The target is the ascorbate-specific PTS system EIIA component from Mycoplasmoidales, possibly a single domain of it: MEKDLIKISEQKLNWIDALKEGVQLLENKKYCQMTYADSIIDATNKYGPYYVIAPLLALAHALPQENVSKVGLSLVVYKNIVNFSDKTEHQVKLLFTLCTTRPNDHIDMLQKFVTVFNENKNLTSQIINATTVDEIHQLLKEI

The starting design is a nanobody, numbered sequentially rather than by an antibody scheme: EVQLVESGGGLVQAGGSLRLSCVASGISSGRVDMAWYRQPPGNERDWVATIIGDFINYADSVKGRFTVSRDNAKNTLYLQMNSLEPEDTATYYCWDISEEIWGQGTLVTVSS

Its CDR1 and CDR2 lie against a helical stretch of the target around L110 and V114, with CDR2 also touching target I53. CDR3 and the framework gather around target Y47 and Y50, and the framework reaches target E89. Every structure and binding outcome here comes from prediction, not experiment. Each step edits the incumbent, the best design so far.

## Step 1: Substitutions in all three CDRs

D33V/D54Q/W95D/E100W is predicted to be unfavorable for binding. The variant has no reliable pose, so only the old contacts offer clues. Binder W95 packs against target Y47 and Y50, and aspartate would put a charge between those rings. The hydrogen bonds from binder D54 to target N118 and from binder E100 to target Y47 are also at risk.

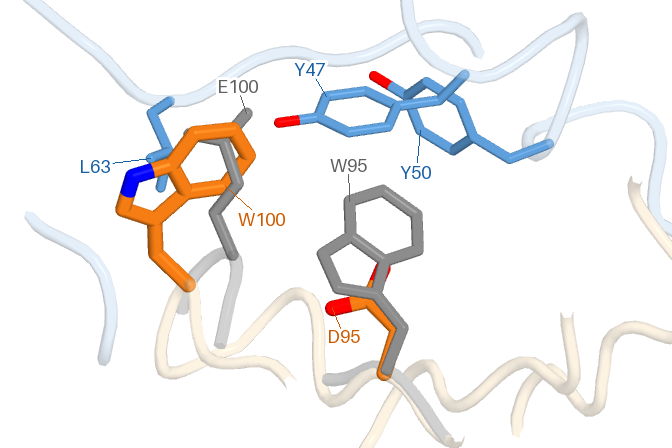
E100W and W95D overlaid near target Y47, Y50 and L63, with old side chains gray, new ones orange and target residues blue. Here and below, any dashes link polar atoms that lie close in one sampled model; the description keeps to bonds found in a majority of the models.

## Step 2: Like for like

The binder bearing V32I/I52V/W95Y is expected to engage the target less tightly than the incumbent does. No dependable pose emerges. Binder V32 rests on target L110 and Q111, and binder I52 on target I53 and V114. Resizing both while shrinking the ring at 95 may spoil the fit, even though the chemistry stays similar.

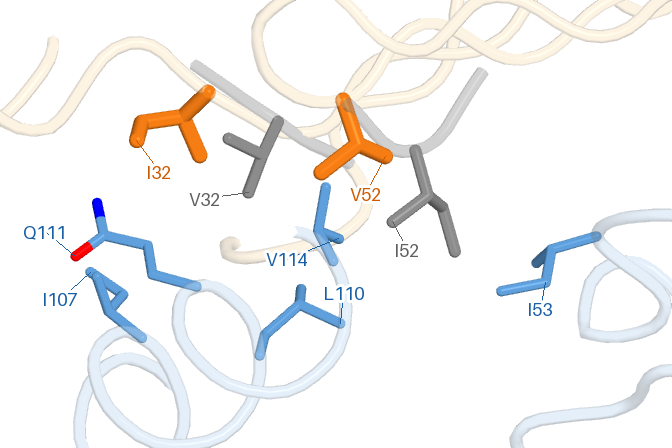
I52V and V32I beside target I53, L110, Q111 and V114.

## Step 3: Polar partners

F55L/N57Q/S98D/E100H impairs predicted binding and leaves the pose uncertain. In the incumbent, binder N57, S98 and E100 hydrogen-bond to the target's V52 backbone, H106 and Y47, respectively. Such bonds depend on reach and angle, so replacing all three partners together may be costly.

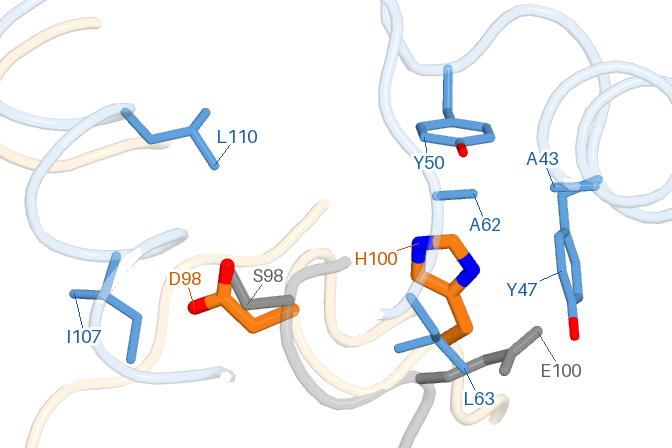
E100H and S98D near target Y47, Y50 and L63.

## Step 4: Position 55 and CDR3

If F55W/I97H/S98V/E99V is introduced, the computed verdict for binding is impairment. The variant cannot be placed with confidence. Tryptophan adds bulk where binder F55 meets target I53 and F117, histidine adds polarity where binder I97 meets target Y50, and valine cannot keep binder S98's hydrogen bond. Any of these could contribute.

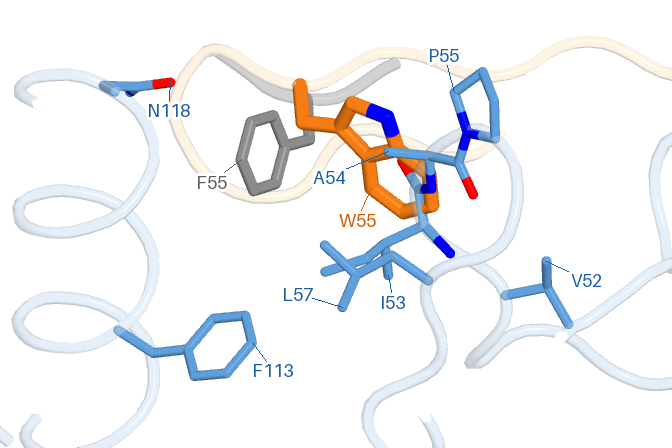
F55W overlaid near target I53, A54, F113 and N118.

## Step 5: Size and charge

Introduced into the incumbent, V32T/F55L/N57Y/E99R produces a predicted loss in binding. Threonine brings a hydroxyl to the contact with target L110, while the CDR2 edits reshape two side chains lying on target I53. Without a trustworthy pose, the cause stays open, and a loss for the group says little about each member.

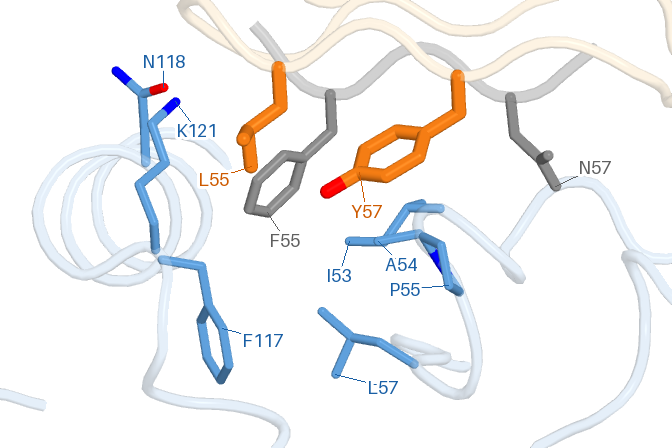
F55L and N57Y near target I53, A54, P55 and F117.

## Step 6: Position 33

D33Q is predicted to be favorable for binding. Binder D33 presses a charge against the target's nonpolar L110, whereas the neutral glutamine only brushes target Y50, H61 and L110. Removing that charge plausibly helps. Elsewhere, binder D46 gains a salt bridge to target K87, although binder T50 loses its hydrogen bond to the target's Y50 backbone. This variant becomes the incumbent.

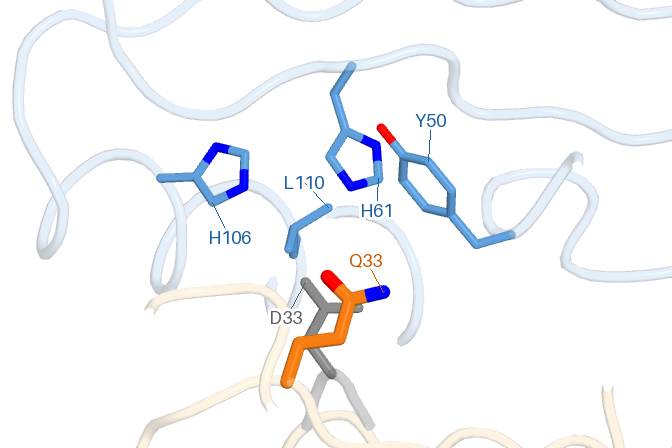
D33Q among target Y50, H61, H106 and L110.

## Step 7: Nonpolar side chains in CDR2

The binder bearing I52L/G53F/F55L is modelled as engaging the target more tightly than the incumbent does. Binder G53 hardly reaches target Q111, but phenylalanine spreads over target L110, Q111 and V114. Binder L52 adds target I53 to its contacts, and binder L55 trades target N118 for I53 while keeping V114. Fuller coverage of this largely hydrophobic patch is the likely benefit, and all three edits carry forward.

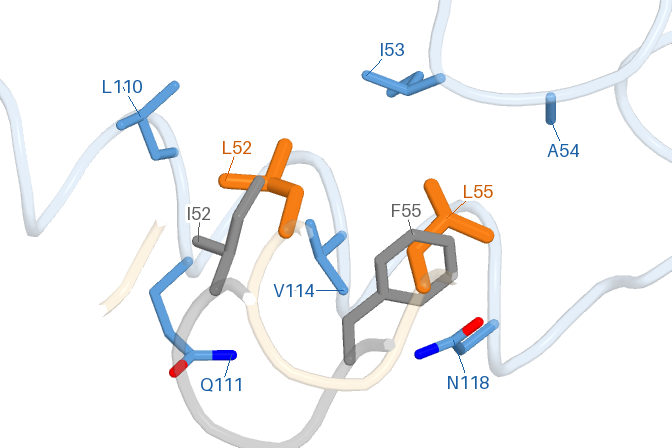
F55L and I52L beside target I53, L110, V114 and N118.

## Step 8: Along CDR2

F53E/L55F/N57Y/Y58N severely impairs predicted binding, and no reliable pose remains. Glutamate replaces the binder ring covering target L110 and V114, and a carboxylate is expensive to bury against such side chains. That is a reasonable suspect, though the other three edits cannot be cleared.

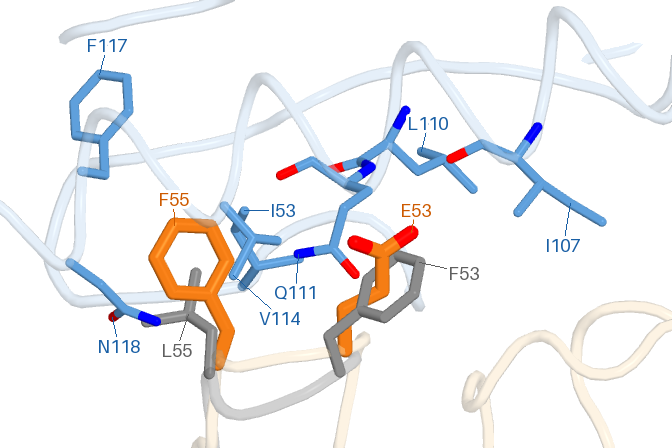
F53E and L55F overlaid near target I53, L110, Q111 and V114.

## Step 9: CDR2 and CDR3 together

With L52Q/I56V/I97T/E100R, the computed verdict is a large impairment of binding. The nanobody settles into a different pose. Binder Q52 now hydrogen-bonds to target H61 and H106, while binder T97 and R100 move from target Y50 and L63 onto I53. Making position 52 polar may undermine its hydrophobic seat on target I53, L110 and V114. New hydrogen bonds alone do not make a better design.

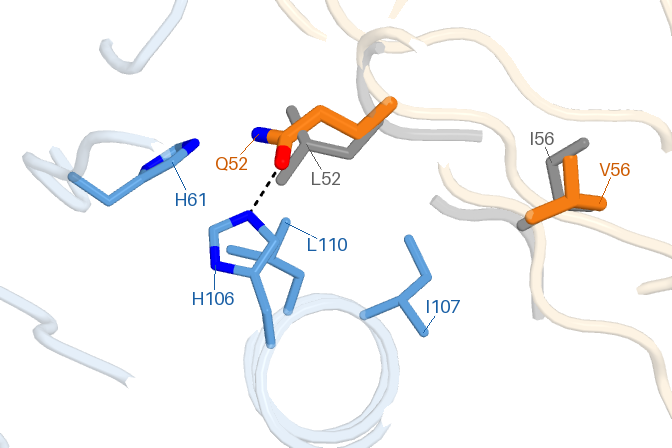
L52Q and I56V with target H61, H106, I107 and L110.

## Step 10: Position 57

Introduced into the incumbent, N57Y produces a loss in modelled binding. Binder N57 hydrogen-bonds to the target's V52 backbone and rests on target I53. The tyrosine variant docks differently, with the ring on target P103. In this background, the larger side chain apparently does not make up for the asparagine's contacts.

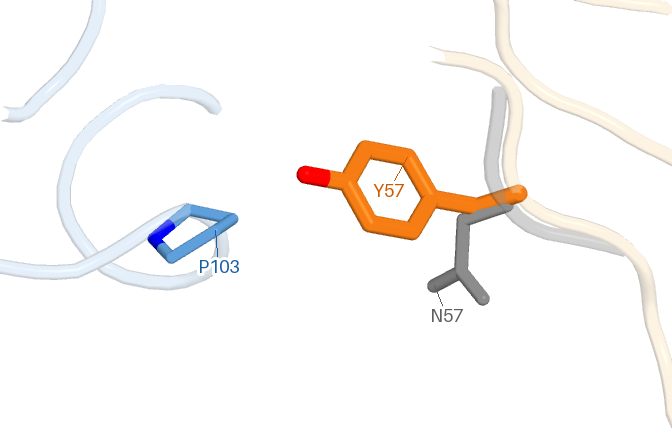
N57Y with target P103.

## Step 11: Position 99

E99R is predicted to be favorable for binding. Binder E99 has no consistent partner, whereas arginine lays its long side chain against target P103. Binder T50 also regains its hydrogen bond to the target's Y50 backbone. No new salt bridge appears, so added packing may matter more than the reversed charge. The edit is kept.

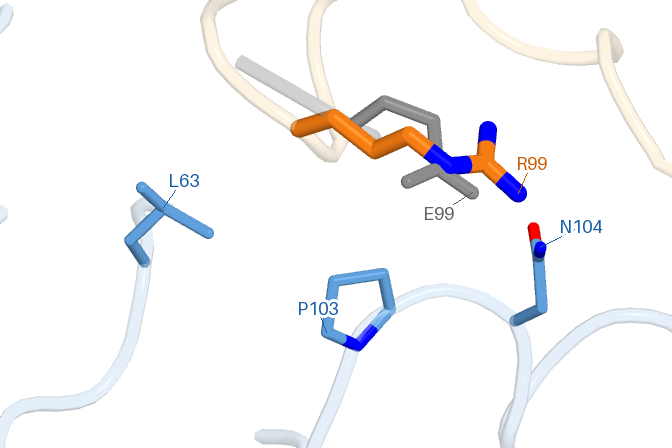
E99R near target L63, P103 and N104.

## Step 12: Position 57 with CDR3

The binder bearing N57Y/I97A/S98D/E100Y is expected to engage the target more tightly than the incumbent does. Binder Y57 now lies along the target loop from V52 to P55, touches target E89 and hydrogen-bonds to its backbone. Binder E100 packs only against target L63, but tyrosine adds target A43 and Y47, with hydrogen bonds to target Y50 and the L63 backbone. Binder A97 and D98 make only glancing contacts.

Both tyrosines offer a broad ring and a polar tip, which suits these mixed surfaces. The contrast with step 10 suggests that Y57 depends on its companions, perhaps Y100 or R99. All four edits carry forward.

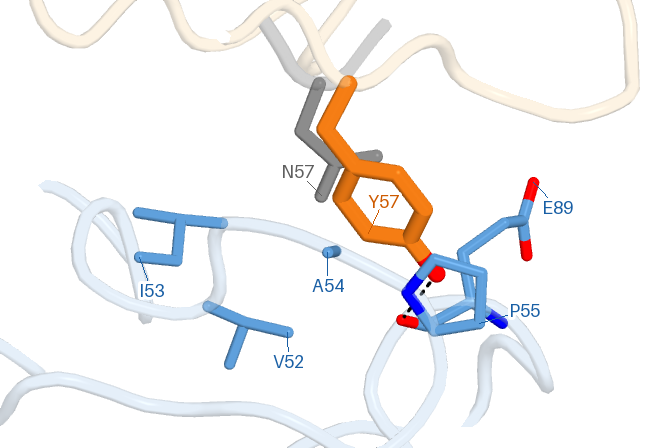
N57Y beside target V52, I53, A54, P55 and E89.

## Step 13: Positions 55, 58 and 99

L55A/Y58I/R99K greatly weakens predicted binding and leaves no dependable pose. Binder Y58 and R99 only graze the target in the incumbent, while binder L55 packs against target I53 and V114. Alanine is probably too short to span that pair, although it is not tested alone.

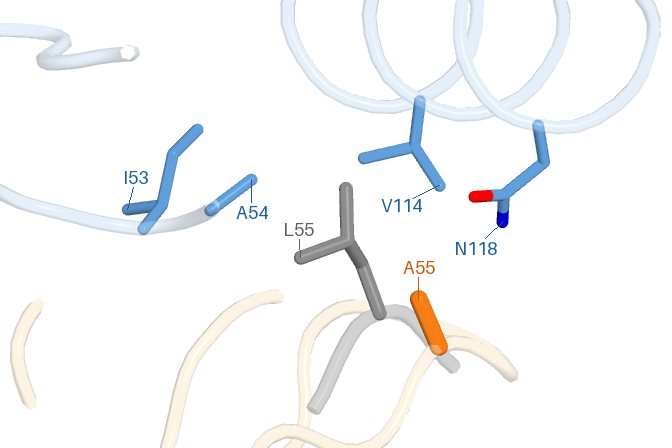
L55A near target I53, A54, V114 and N118.

## Step 14: Positions 55, 57 and 98

If L55A/Y57F/D98Y is introduced, the computed verdict for binding is severe impairment. The pose changes: binder A55 leaves target I53 and V114, binder F57 lands on target P103, and binder Y98 takes up target Y50, I53, H61 and L110. Losing both the leucine's bulk and the hydroxyl at 57 may loosen CDR2, or the new ring at 98 may favor the other arrangement.

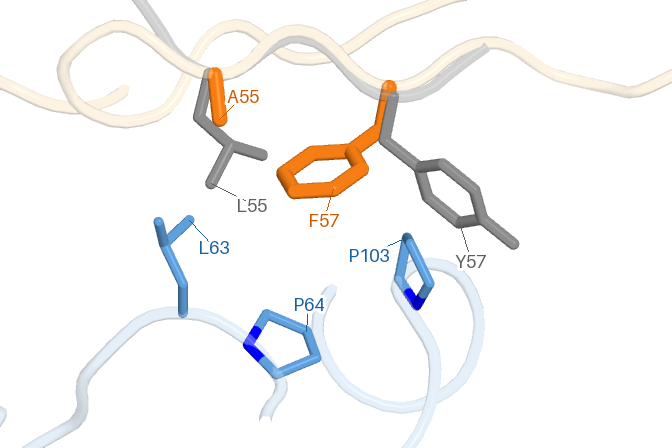
Y57F and L55A with target L63, P64 and P103.

## Step 15: CDR1 and position 54

Introduced into the incumbent, S29V/R31T/D54S produces a predicted gain in binding. Binder T31 packs on target I107, where arginine has no lasting contact. Binder S54 keeps the hydrogen bond to target N118, so that bond needs no charge. Position 29 stays off the target, and binder R99 gains a hydrogen bond to target N104. Small, neutral side chains seem to suit this edge, and the trio is kept.

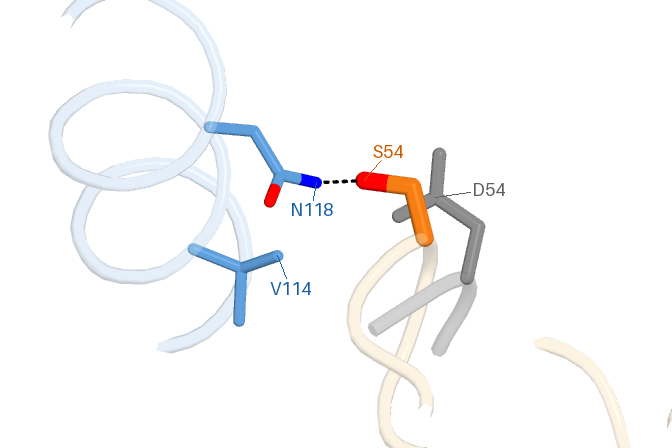
D54S beside target V114 and N118.

## Step 16: Positions 31, 54 and 57

T31D/S54T/Y57W is predicted to be unfavorable for binding. Binder T54 still bonds to target N118, and binder D31 still touches target I107, though now with a charge. Binder W57 keeps most of the tyrosine's packing but loses target V52 and the hydrogen bond to the E89 backbone. Binder R99's bond to target N104 also disappears. These lost bonds and the added charge could each contribute.

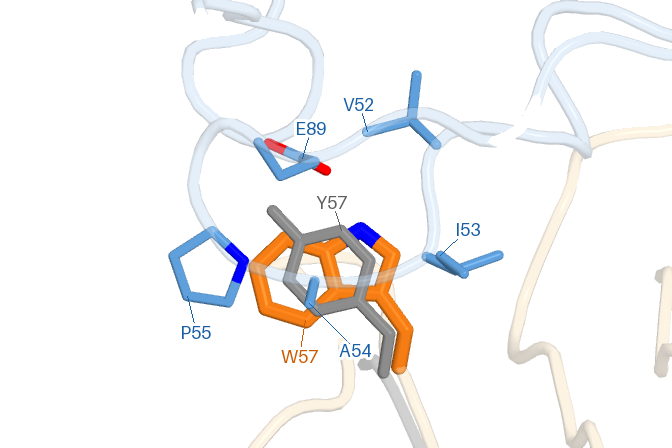
Y57W beside target V52, I53, A54, P55 and E89.

## Step 17: One edit per CDR

The binder bearing V32L/F53Y/A97L is expected to engage the target less tightly than the incumbent does. Binder Y53 keeps target L110, Q111 and V114 but loses I107, perhaps because its hydroxyl suits that patch poorly. Binder L32 finds no regular partner, while L97 packs on target Y50. Binder Q33 swaps its hydrogen bond from the target's Y50 backbone to H106. These mixed changes do not clearly explain the loss.

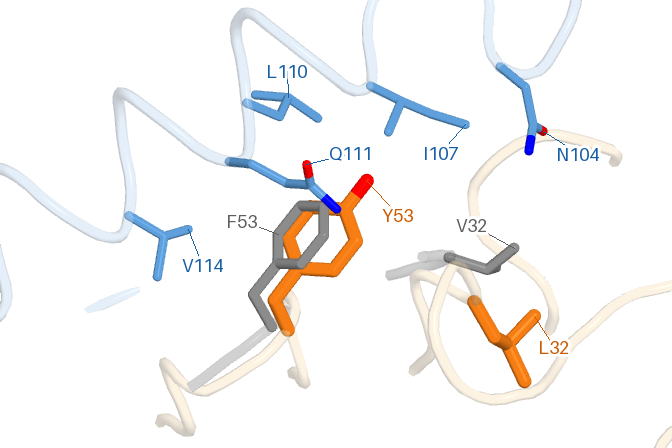
F53Y and V32L near target I107, L110, Q111 and V114.

## What the target wants

The best design is the one from step 15, with a confidently modelled interface and far better predicted binding than the start: EVQLVESGGGLVQAGGSLRLSCVASGISVGTVQMAWYRQPPGNERDWVATILFSLIYYADSVKGRFTVSRDNAKNTLYLQMNSLEPEDTATYYCWDADRYIWGQGTLVTVSS

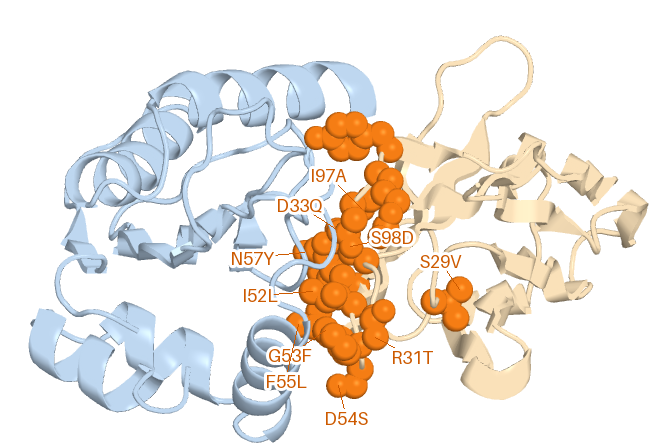
The final complex, with the target pale blue, the binder pale orange and the side chains that differ from the start as orange spheres.

The predictions favor hydrophobic coverage of target I53, I107, L110 and V114, supplied by binder L52, F53 and L55. Around that patch they favor neutral polar side chains: binder T31 on target I107, Q33 at the target's Y50 backbone and S54 at target N118.

They also favor tyrosines at binder 57 and 100, introduced together. The first covers the target's V52 to P55 loop and bonds to the E89 backbone, and the second meets target A43, Y47 and L63. Binder R99 reaches target P103 and N104. Binder W95 and W102 keep their rings against target Y47, while binder D46 pairs with target K87.

The predictions argue against charged or polar replacements at binder 52 and 53, alanine at 55, replacing W95, and rings without a hydroxyl at 57 in place of the tyrosine. Most of this evidence comes from grouped edits, so the modelled preferences apply to combinations more securely than to any one residue.